# Substitutions in a nanobody against a probable 2-phosphosulfolactate phosphatase

The target is a probable bacterial 2-phosphosulfolactate phosphatase: MNIDLYLLPDLYDADNSKEYGVIIDLLRNSTMITKLFENGIYELVPISSVSSISKFKEFIKFGERNSIKIKGFDYGNSPYEIKDLDFSRKKGVIYSTNGTRAIIRIGQYIPNLIIASMRNMESVVKHIKKIGADISIVLSGQNNLIALEDVYCGGFLMDSLLEEKLDITMNDSAYLSLISYRAVKHSLKNAVRKTEHGKELIWKGFEKDIDMALEKNVTDLIPLYHAGIIHSIRHV

The starting nanobody is: QVQLQESGGGLVQAGGSLRLSCAASGNVFSIYMQGWYRQAPGKEREFVAGINSRKILYADSVKGRFTISRDNAKNTVYLQMNSLKPEDTAVYYCAALGRFDVDMYWGQGTQVTVSS

This is the structural model for those sequences.
């Protein structure tokens, strides 16, 4: 199994297209998407432009700019703020500055995008093992800069894949993610809090979103992006 | 290990202006971000503004009316509050976030009262 990790969406090699990929945006988009499906949401549409929101009259609207809820949206992108809400059988639309743009951009090249977080990592790894094909991992970053928390989450994915005793070939970016995670895995909360995005979230009062992003393996739900829409699947 | 001292609070009529100051002392090189929070009676403490060498952040409720600035030589951060409204009435706390310990440091607070 060949695993290519891309530290940013802009580094993605379109000539290396695959049937399956993984998107990671640990703070907060991947964590938020996972939590929405844990809370029962039926369908989630990622958008890359706020102006598209008028198409989604009956949809619950999730969106942030600079970590803060967009005026006119129902919720921001805080998994903690929605943690006790029931979205059973509801449809949603989600906007984030970096994460939904990464999904939509990479989705032009890879038809099936798994949304991975620490919350669903075991199920994601088992699903990748069942697929048995080569995988691209794309880290979303922040404003076209490497997000170190995404590197740690990518490293957790790589470390978990190696524990499944798969014969894996990885590129240097995947190896960088692996060694970076292994260096901090016993103090991961402190390491994520010290990242630029972690500190910004703390300053803006979203520290509990970090705690939720670091809950490992609490759901078996796997959000899958295909043809413009995210639906949940369960690993088997 | 970081001490914060704010000044400049007071009573002002709606539409008026006020300037807050916050001097940092102690281990000032350990500061990641410095700025202000506020707490209205019966409400939670909320983010107002923050500044460091790379970015300036504002809460949506104050954007365009408040300006945060920094005098690096004095390790002092200023909040210029213009077009004040009665809903801006609160205790304003200077705050700093530590770069390495990632702890919040708080001033004692200064009362800002905007009369109609």
């Amino acid at each position: 199994m060949n695993i290519d990790l891309y530290l940013l969406p802009d580094l993605y090699d379109a000539d290396n297209s695959k049937e399956y990929g993984v998107i990671i945006d640990l703070l907060r988009n991947s964590t938020m998407i996972t939590k929405l499906f844990e809370n029962g949401i039926y369908e989630l549409v990622p958008i890359s432009s706020v102006s598209s929101i008028s198409k989604f009259k009956e949809f619950i609207k999730f969106g942030e700019r600079n970590s803060i809820k967009i005026k006119g949206f129902d919720y921001g992108n805080s998994p903690y703020e929605i943690k006790d809400l029931d979205f059973s059988r509801k449809k949603g639309v989600i906007y984030s500055t970096n994460g939904t743009r990464a999904i939509i951009r990479i989705g032009q090249y890879i038809p099936n995008l798994i949304i991975a977080s620490m919350r669903n990592m075991e199920s994601v790894v088992k699903h990748i093992k069942k697929i048995g094909a080569d995988i691209s991992i794309v880290l979303s970053g922040q404003n076209n800069l490497i997000a170190l928390e995404d590197v740690y989450c990518g490293g957790f994915l790589m470390d978990s894949l190696l524990e499944e005793k798969l014969d894996i070939t990885m590129n240097d970016s995947a190896y960088l993610s692996l060694i970076s995670y292994r260096a901090v895995k016993h103090s991961l909360k402190n390491a994520v809090r010290k990242t630029e995005h972690g500190k910004e979230l703390i300053w803006k009062g979203f520290e509990k979103d970090i705690d939720m992003a670091l809950e490992k393996n609490v759901t078996d739900l796997i959000p899958l992006y295909h043809a413009g829409i995210i639906h949940s699947i369960r690993h088997v | 290990q970081v001490q914060l001292q704010e000044s400049g609070g007071g009573l002002v009529q709606a539409g008026g202006s006020l300037r807050l100051s916050c001097a940092a002392s102690g281990n000032v090189f350990s500061i990641y971000m410095q700025g202000w929070y506020r707490q209205a009676p019966g409400k939670e403490r909320e983010f107002v503004a923050g500044i460091n060498s790379r970015k300036i952040l504002y809460a949506d409720s104050v954007k365009g009316r408040f300006t945060i600035s920094r005098d690096n030589a004095k390790n002092t951060v200023y909040l210029q509050m213009n077009s004040l409204k009665p809903e801006d009435t609160a205790v304003y706390y200077c705050a700093a976030l530590g770069r390495f310990d990632v702890d919040m440091y708080w001033g004692q607070g200064t009362q800002v009262t905007v009369s109609s």

The site is mostly helical, comprising target residues N190, R193, K194, E196, K199, E200, I202, W203 and K204, with the target's I68, Q142, N143 and L145 in nearby loops. Numbering runs sequentially along each chain, without an antibody scheme, so any residue numbered above 116 is the target's. However plausible they look, the structures and binding effects here are computed, not measured.

At the start, the binder's M33, Y37, F47, A95, L97 and M104 surround target W203. In CDR1, Y32 hydrogen-bonds to E196 and lies against K199. In CDR2, K55 forms a salt bridge with E200 and L57 rests on K204, while V102 in CDR3 reaches R193 and K194. Each trial modifies the working design, meaning the best one so far.

## Trial 1: Y32→E, A96→G, R99→L

The predicted interface with these substitutions is far worse than the starting one. Y32 touches E196 and K199 beforehand, while A96 and R99 only graze the target, and the variant cannot be placed reliably. A glutamate near E196 may be repelled, though the three effects cannot be separated.

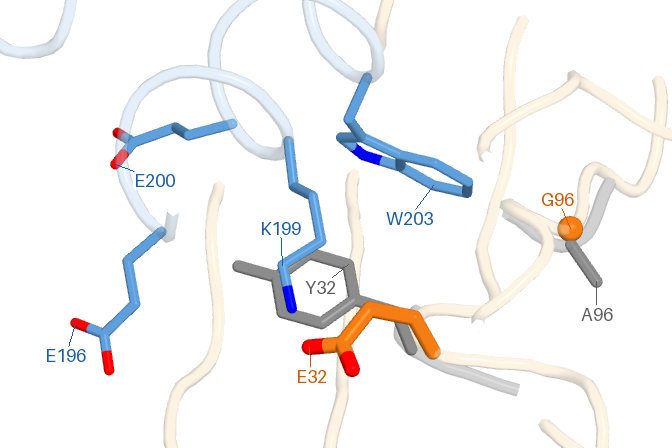
Y32→E and A96→G, with old side chains in gray, new ones in orange, and target E196, K199, E200 and W203 in blue. In every panel, a dashed line is a polar contact in that particular model; a bond that most other predictions lack is treated as absent in the text.

## Trial 2: Y32→S, G50→S, R54→I

Predicted affinity after these substitutions is greatly reduced, and no dependable binding mode emerges. G50 and R54 have only marginal contacts to lose, with W203 and E196 respectively. Serine is probably too short to replace the tyrosine against K199, but that need not be the only cause.

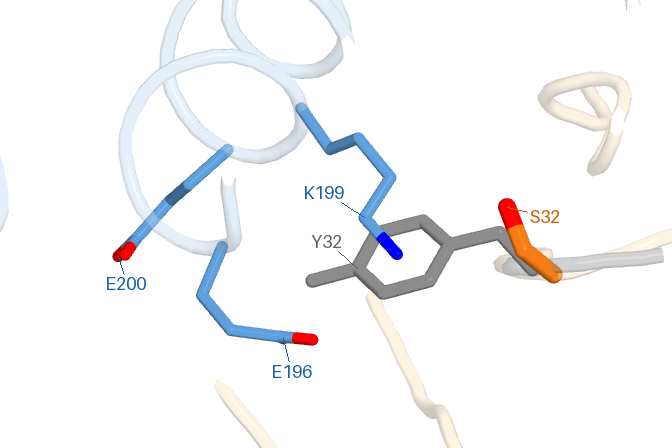
Y32→S beside target E196, K199 and E200.

## Trial 3: G98→L

G98→L seems to hurt predicted binding badly. The glycine only brushes K199, yet the leucine variant has no convincing pose. The contacts do not explain this, although CDR3 may accommodate the side chain poorly in this particular sequence.

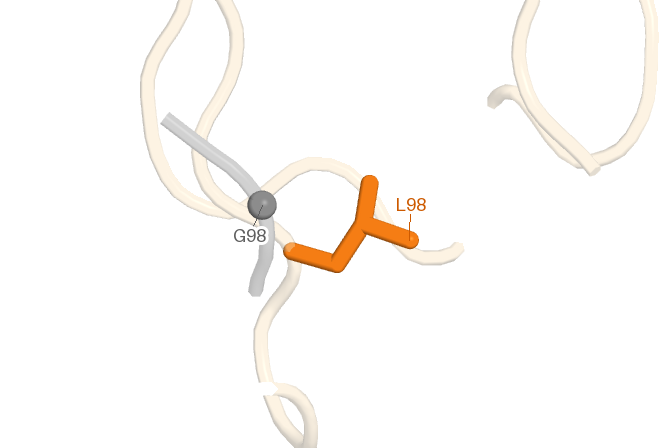
G98→L, with no target residue close enough to be drawn.

## Trial 4: M33→I, N52→T, M104→K

Carrying these substitutions, the modelled complex appears more stable, and the variant becomes the working design. Where M33 meets only W203, I33 also lies against K199 and E200, suggesting that a branched hydrophobe fits this helix face well. Position 52 makes no steady contact either way, and K104 gives up the methionine's packing on W203, just grazing I202.

Nearby, Y32 now rests on E196 and hydrogen-bonds to E200, and F47 reaches K204. L97 loses I202, and V102 loses its backbone hydrogen bond to R193. The gain belongs to the set as a whole.

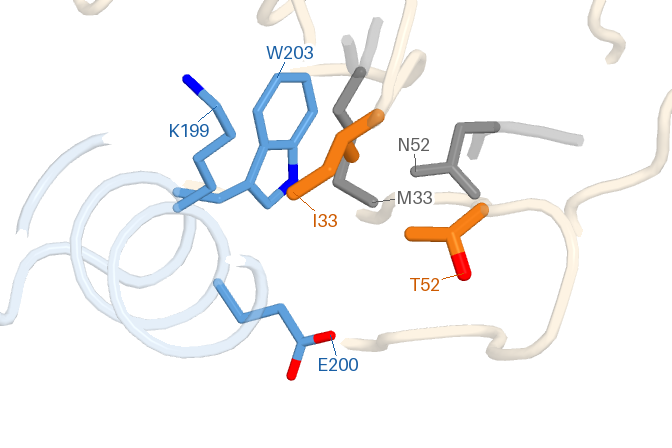
M33→I and N52→T, with target K199, E200 and W203.

## Trial 5: Y32→R, A95→F, G98→Q

With these substitutions, predicted affinity falls sharply. In the working design Y32 spans E196, K199 and E200, A95 sits against W203, and G98 has a backbone hydrogen bond to K199. The variant's placement is too uncertain to read, but phenylalanine may crowd W203, and arginine may sit poorly beside K199.

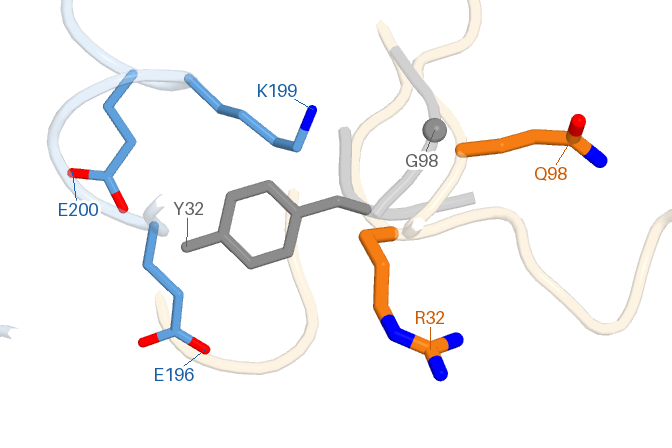
Y32→R and G98→Q laid onto the earlier design's pose, near target E196, K199 and E200.

## Trial 6: L57→E, L97→G, R99→I

These substitutions render the nanobody a much weaker binder in the prediction, with no credible pose. R99 is peripheral, but L57 covers K204 and L97 covers K199 and W203. Removing both leucines probably costs more nonpolar packing than a glutamate near K204 could repay.

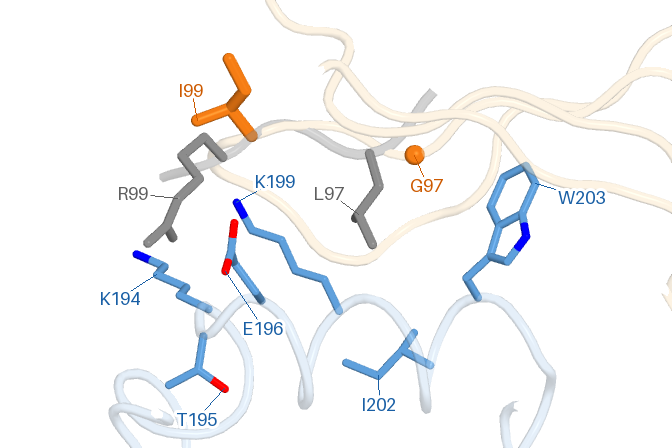
R99→I and L97→G, with target residues including E196, K199, I202 and W203.

## Trial 7: L57→F

The computed interface with L57→F is likely better than that of the working design, and the substitution is kept. Phenylalanine retains the contact with K204 and adds E200, although V102 slips off R193. Lysine and glutamate both have aliphatic stems beneath their charges, and the broader ring plausibly covers these better than leucine does.

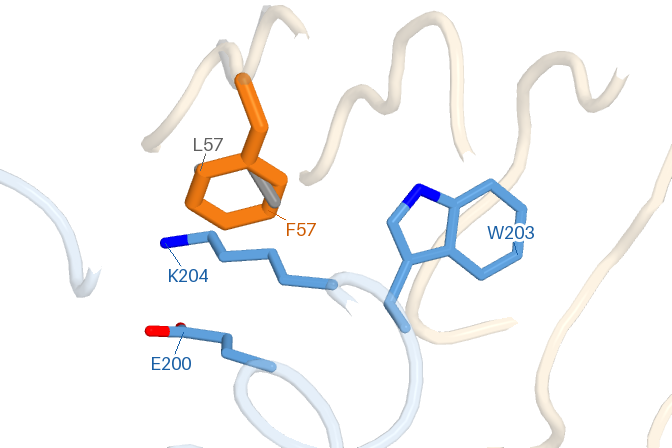
L57→F beside target E200, W203 and K204.

## Trial 8: L97→F, G98→L, R99→K

Predicted affinity after these substitutions is improved, and all three are carried forward. F97 adds I202 to the leucine's contacts with K199 and W203. L98 keeps the backbone hydrogen bond to K199, and K99 forms a salt bridge with E196 where arginine only skimmed the surface. Elsewhere R54 gains packing on L145, V102 on N190 and K104 on W203.

G98→L, so damaging alone in trial 3, is tolerated here. Its effect evidently depends on context, whether the new neighbours or the substitutions adopted in between.

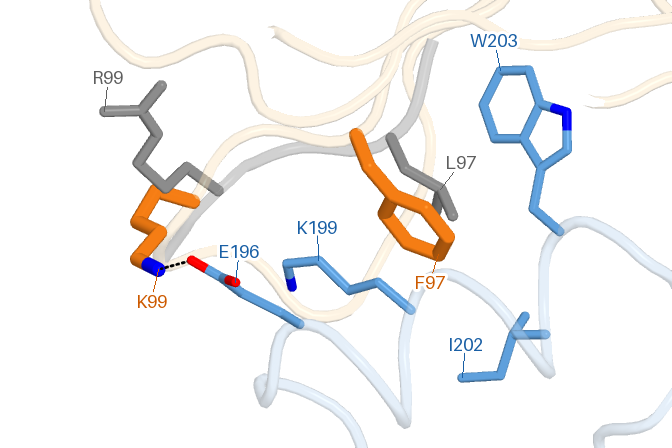
L97→F and R99→K, with target E196, K199, I202 and W203.

## Trial 9: I33→L, G50→A, D101→M

This combination seems to hurt predicted binding and is dropped. L33 holds E200 and W203 but loses K199, while M101 preserves the backbone hydrogen bond to K199. A50 gains packing on W203, yet neighbouring A49 loses its backbone hydrogen bond to that residue, perhaps because the added methyl shifts the ring. The K99 salt bridge with E196 also disappears.

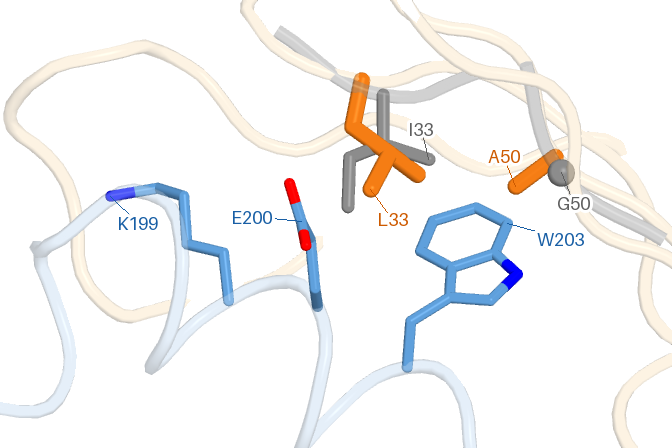
I33→L and G50→A beside target K199, E200 and W203.

## Trial 10: Y32→H, I33→Y, K99→N

Carrying these substitutions, the modelled complex appears far less stable, and its geometry is uncertain. The original residues together engage E196, K199, E200 and W203. Histidine has less reach than Y32, tyrosine may be too bulky at 33, and asparagine cannot form a salt bridge, so any of them could contribute.

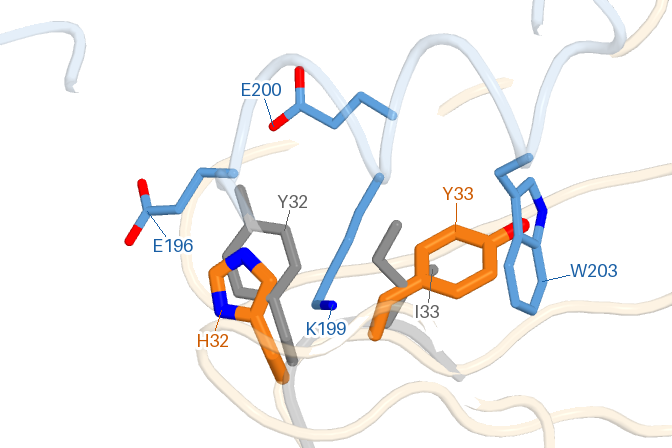
Y32→H and I33→Y laid onto the earlier design's pose, near target E196, K199, E200 and W203.

## Trial 11: Y32→L, I33→Y, F97→L

With these substitutions, expected affinity falls steeply, again without a trustworthy pose. Leucine at 32 cannot make the side-chain hydrogen bond to E200, and position 97 loses the ring that reaches I202. I33→Y recurs from trial 10, which fits crowding near W203, but both variants also lack Y32.

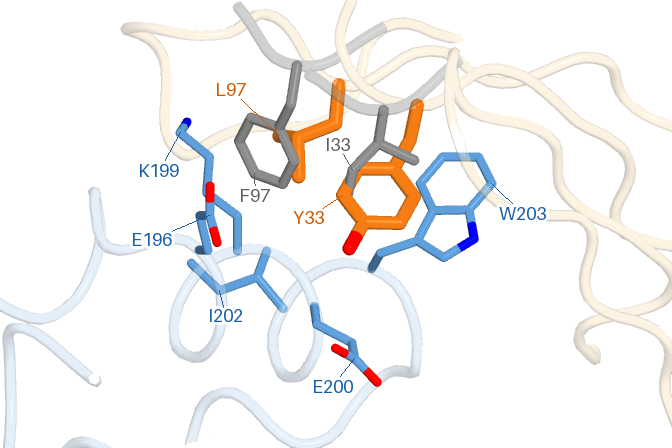
I33→Y and F97→L, with target E196, K199, E200, I202 and W203.

## Trial 12: I33→V, R54→N, D101→L

These substitutions make predicted binding much weaker. Valine, one carbon smaller, keeps W203 but loses K199 and E200. N54 gives up the arginine's salt bridge with E196 and scarcely reaches L145, while L101 retains the backbone hydrogen bond to K199.

K99 also loses its bridge to E196, K104 leaves W203, and V102 trades N190 for R193. Thinner packing and lost charge pairing probably both matter.

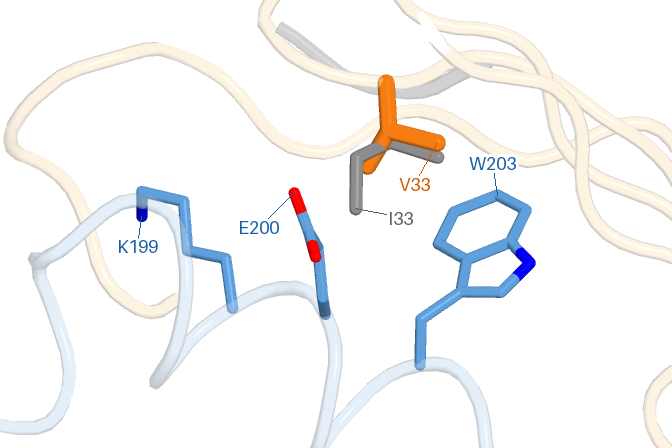
I33→V beside target K199, E200 and W203.

## Trial 13: F100→W

The predicted interface with F100→W is about equal to that of the working design, so F100 stays. Either ring only grazes K194, and the extra aromatic surface apparently finds nothing to cover.

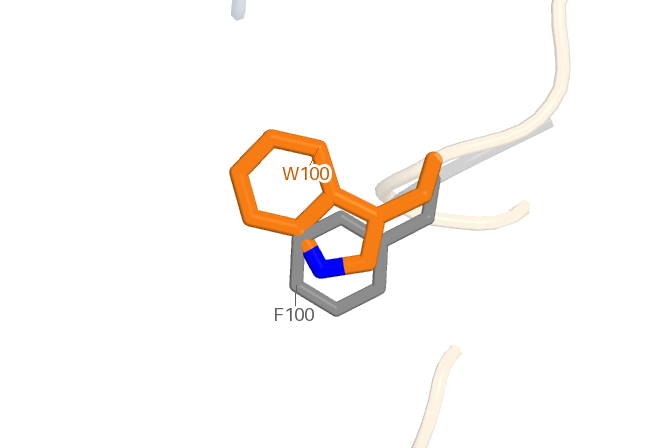
F100→W, with no target residue close enough to be drawn.

## Trial 14: I33→G

Computed affinity after I33→G is greatly reduced, and the binder has no reliable placement. Glycine removes the side chain that lies across K199, E200 and W203. Because this substitution stands alone, it shows directly that the prediction depends on position 33, probably through packing, though added backbone flexibility may contribute.

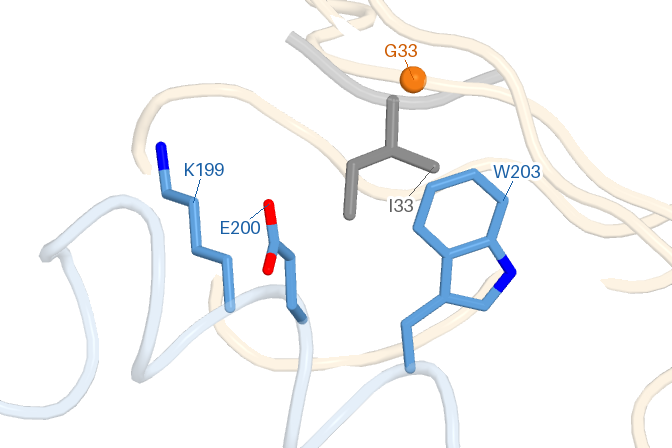
I33→G beside target K199, E200 and W203.

## Trial 15: K55→G, F97→L, D101→S

This set seems to hurt predicted binding, and the working design stands. G55 loses the lysine's packing and salt bridge with E200, and L97 keeps K199 and W203 but no longer reaches I202. S101 preserves the backbone hydrogen bond to K199. K104 leaves W203, and V102 moves from N190 to R193.

The K99 bridge to E196 is lost too, as in every trial that replaces D101. The aspartate may help position CDR3, although it is never changed alone.

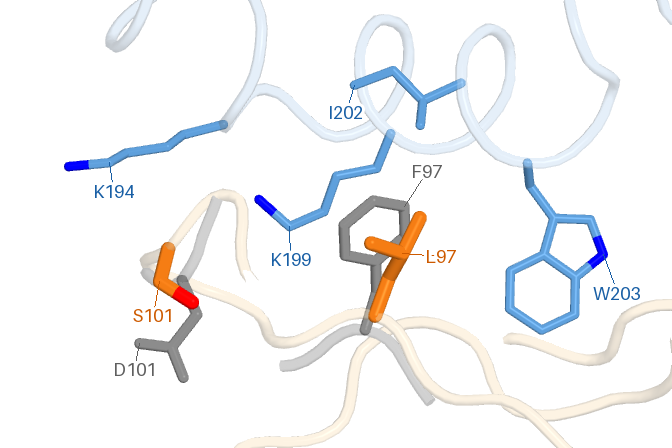
F97→L and D101→S, with target K194, K199, I202 and W203.

## The final design

The best design comes from trial 8: QVQLQESGGGLVQAGGSLRLSCAASGNVFSIYIQGWYRQAPGKEREFVAGITSRKIFYADSVKGRFTISRDNAKNTVYLQMNSLKPEDTAVYYCAAFLKFDVDKYWGQGTQVTVSS

It carries M33→I, N52→T, L57→F, L97→F, G98→L, R99→K and M104→K. Its interface is confidently modelled, and it is predicted to bind far better than the starting nanobody.

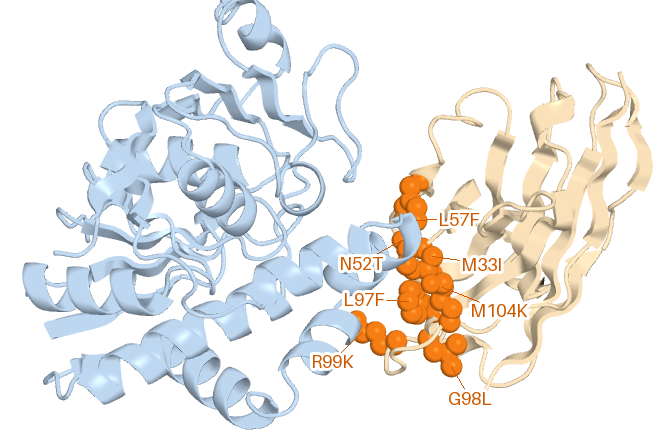
The final complex, with the target in pale blue, the binder in pale orange, and side chains that differ from the start as orange spheres.

## What this target wants from a binder

The predictions favor a close, largely hydrophobic enclosure of target W203, built from the binder's I33, Y37, F47, F57, A95 and F97, with hydrogen bonds from Y37 and the A49 backbone. Single substitutions support isoleucine over glycine at 33 and phenylalanine over leucine at 57. Phenylalanine at 97, reaching I202, is supported only in combination.

Around this core, they favor complementary charge: R54 and K99 against target E196, and K55 against E200. Y32 supplies both a packing ring and a hydrogen bond to E200, and every variant lacking it fares far worse, though always with other changes. Positions 98 and 101 hold K199 through backbone hydrogen bonds.

The predictions argue against stripping side chains from the core or removing the salt bridges and, more tentatively, against large aromatics at 33 or 95. A bigger ring at 100 offers no evident gain, and leucine at 98 should be judged only with its surrounding sequence.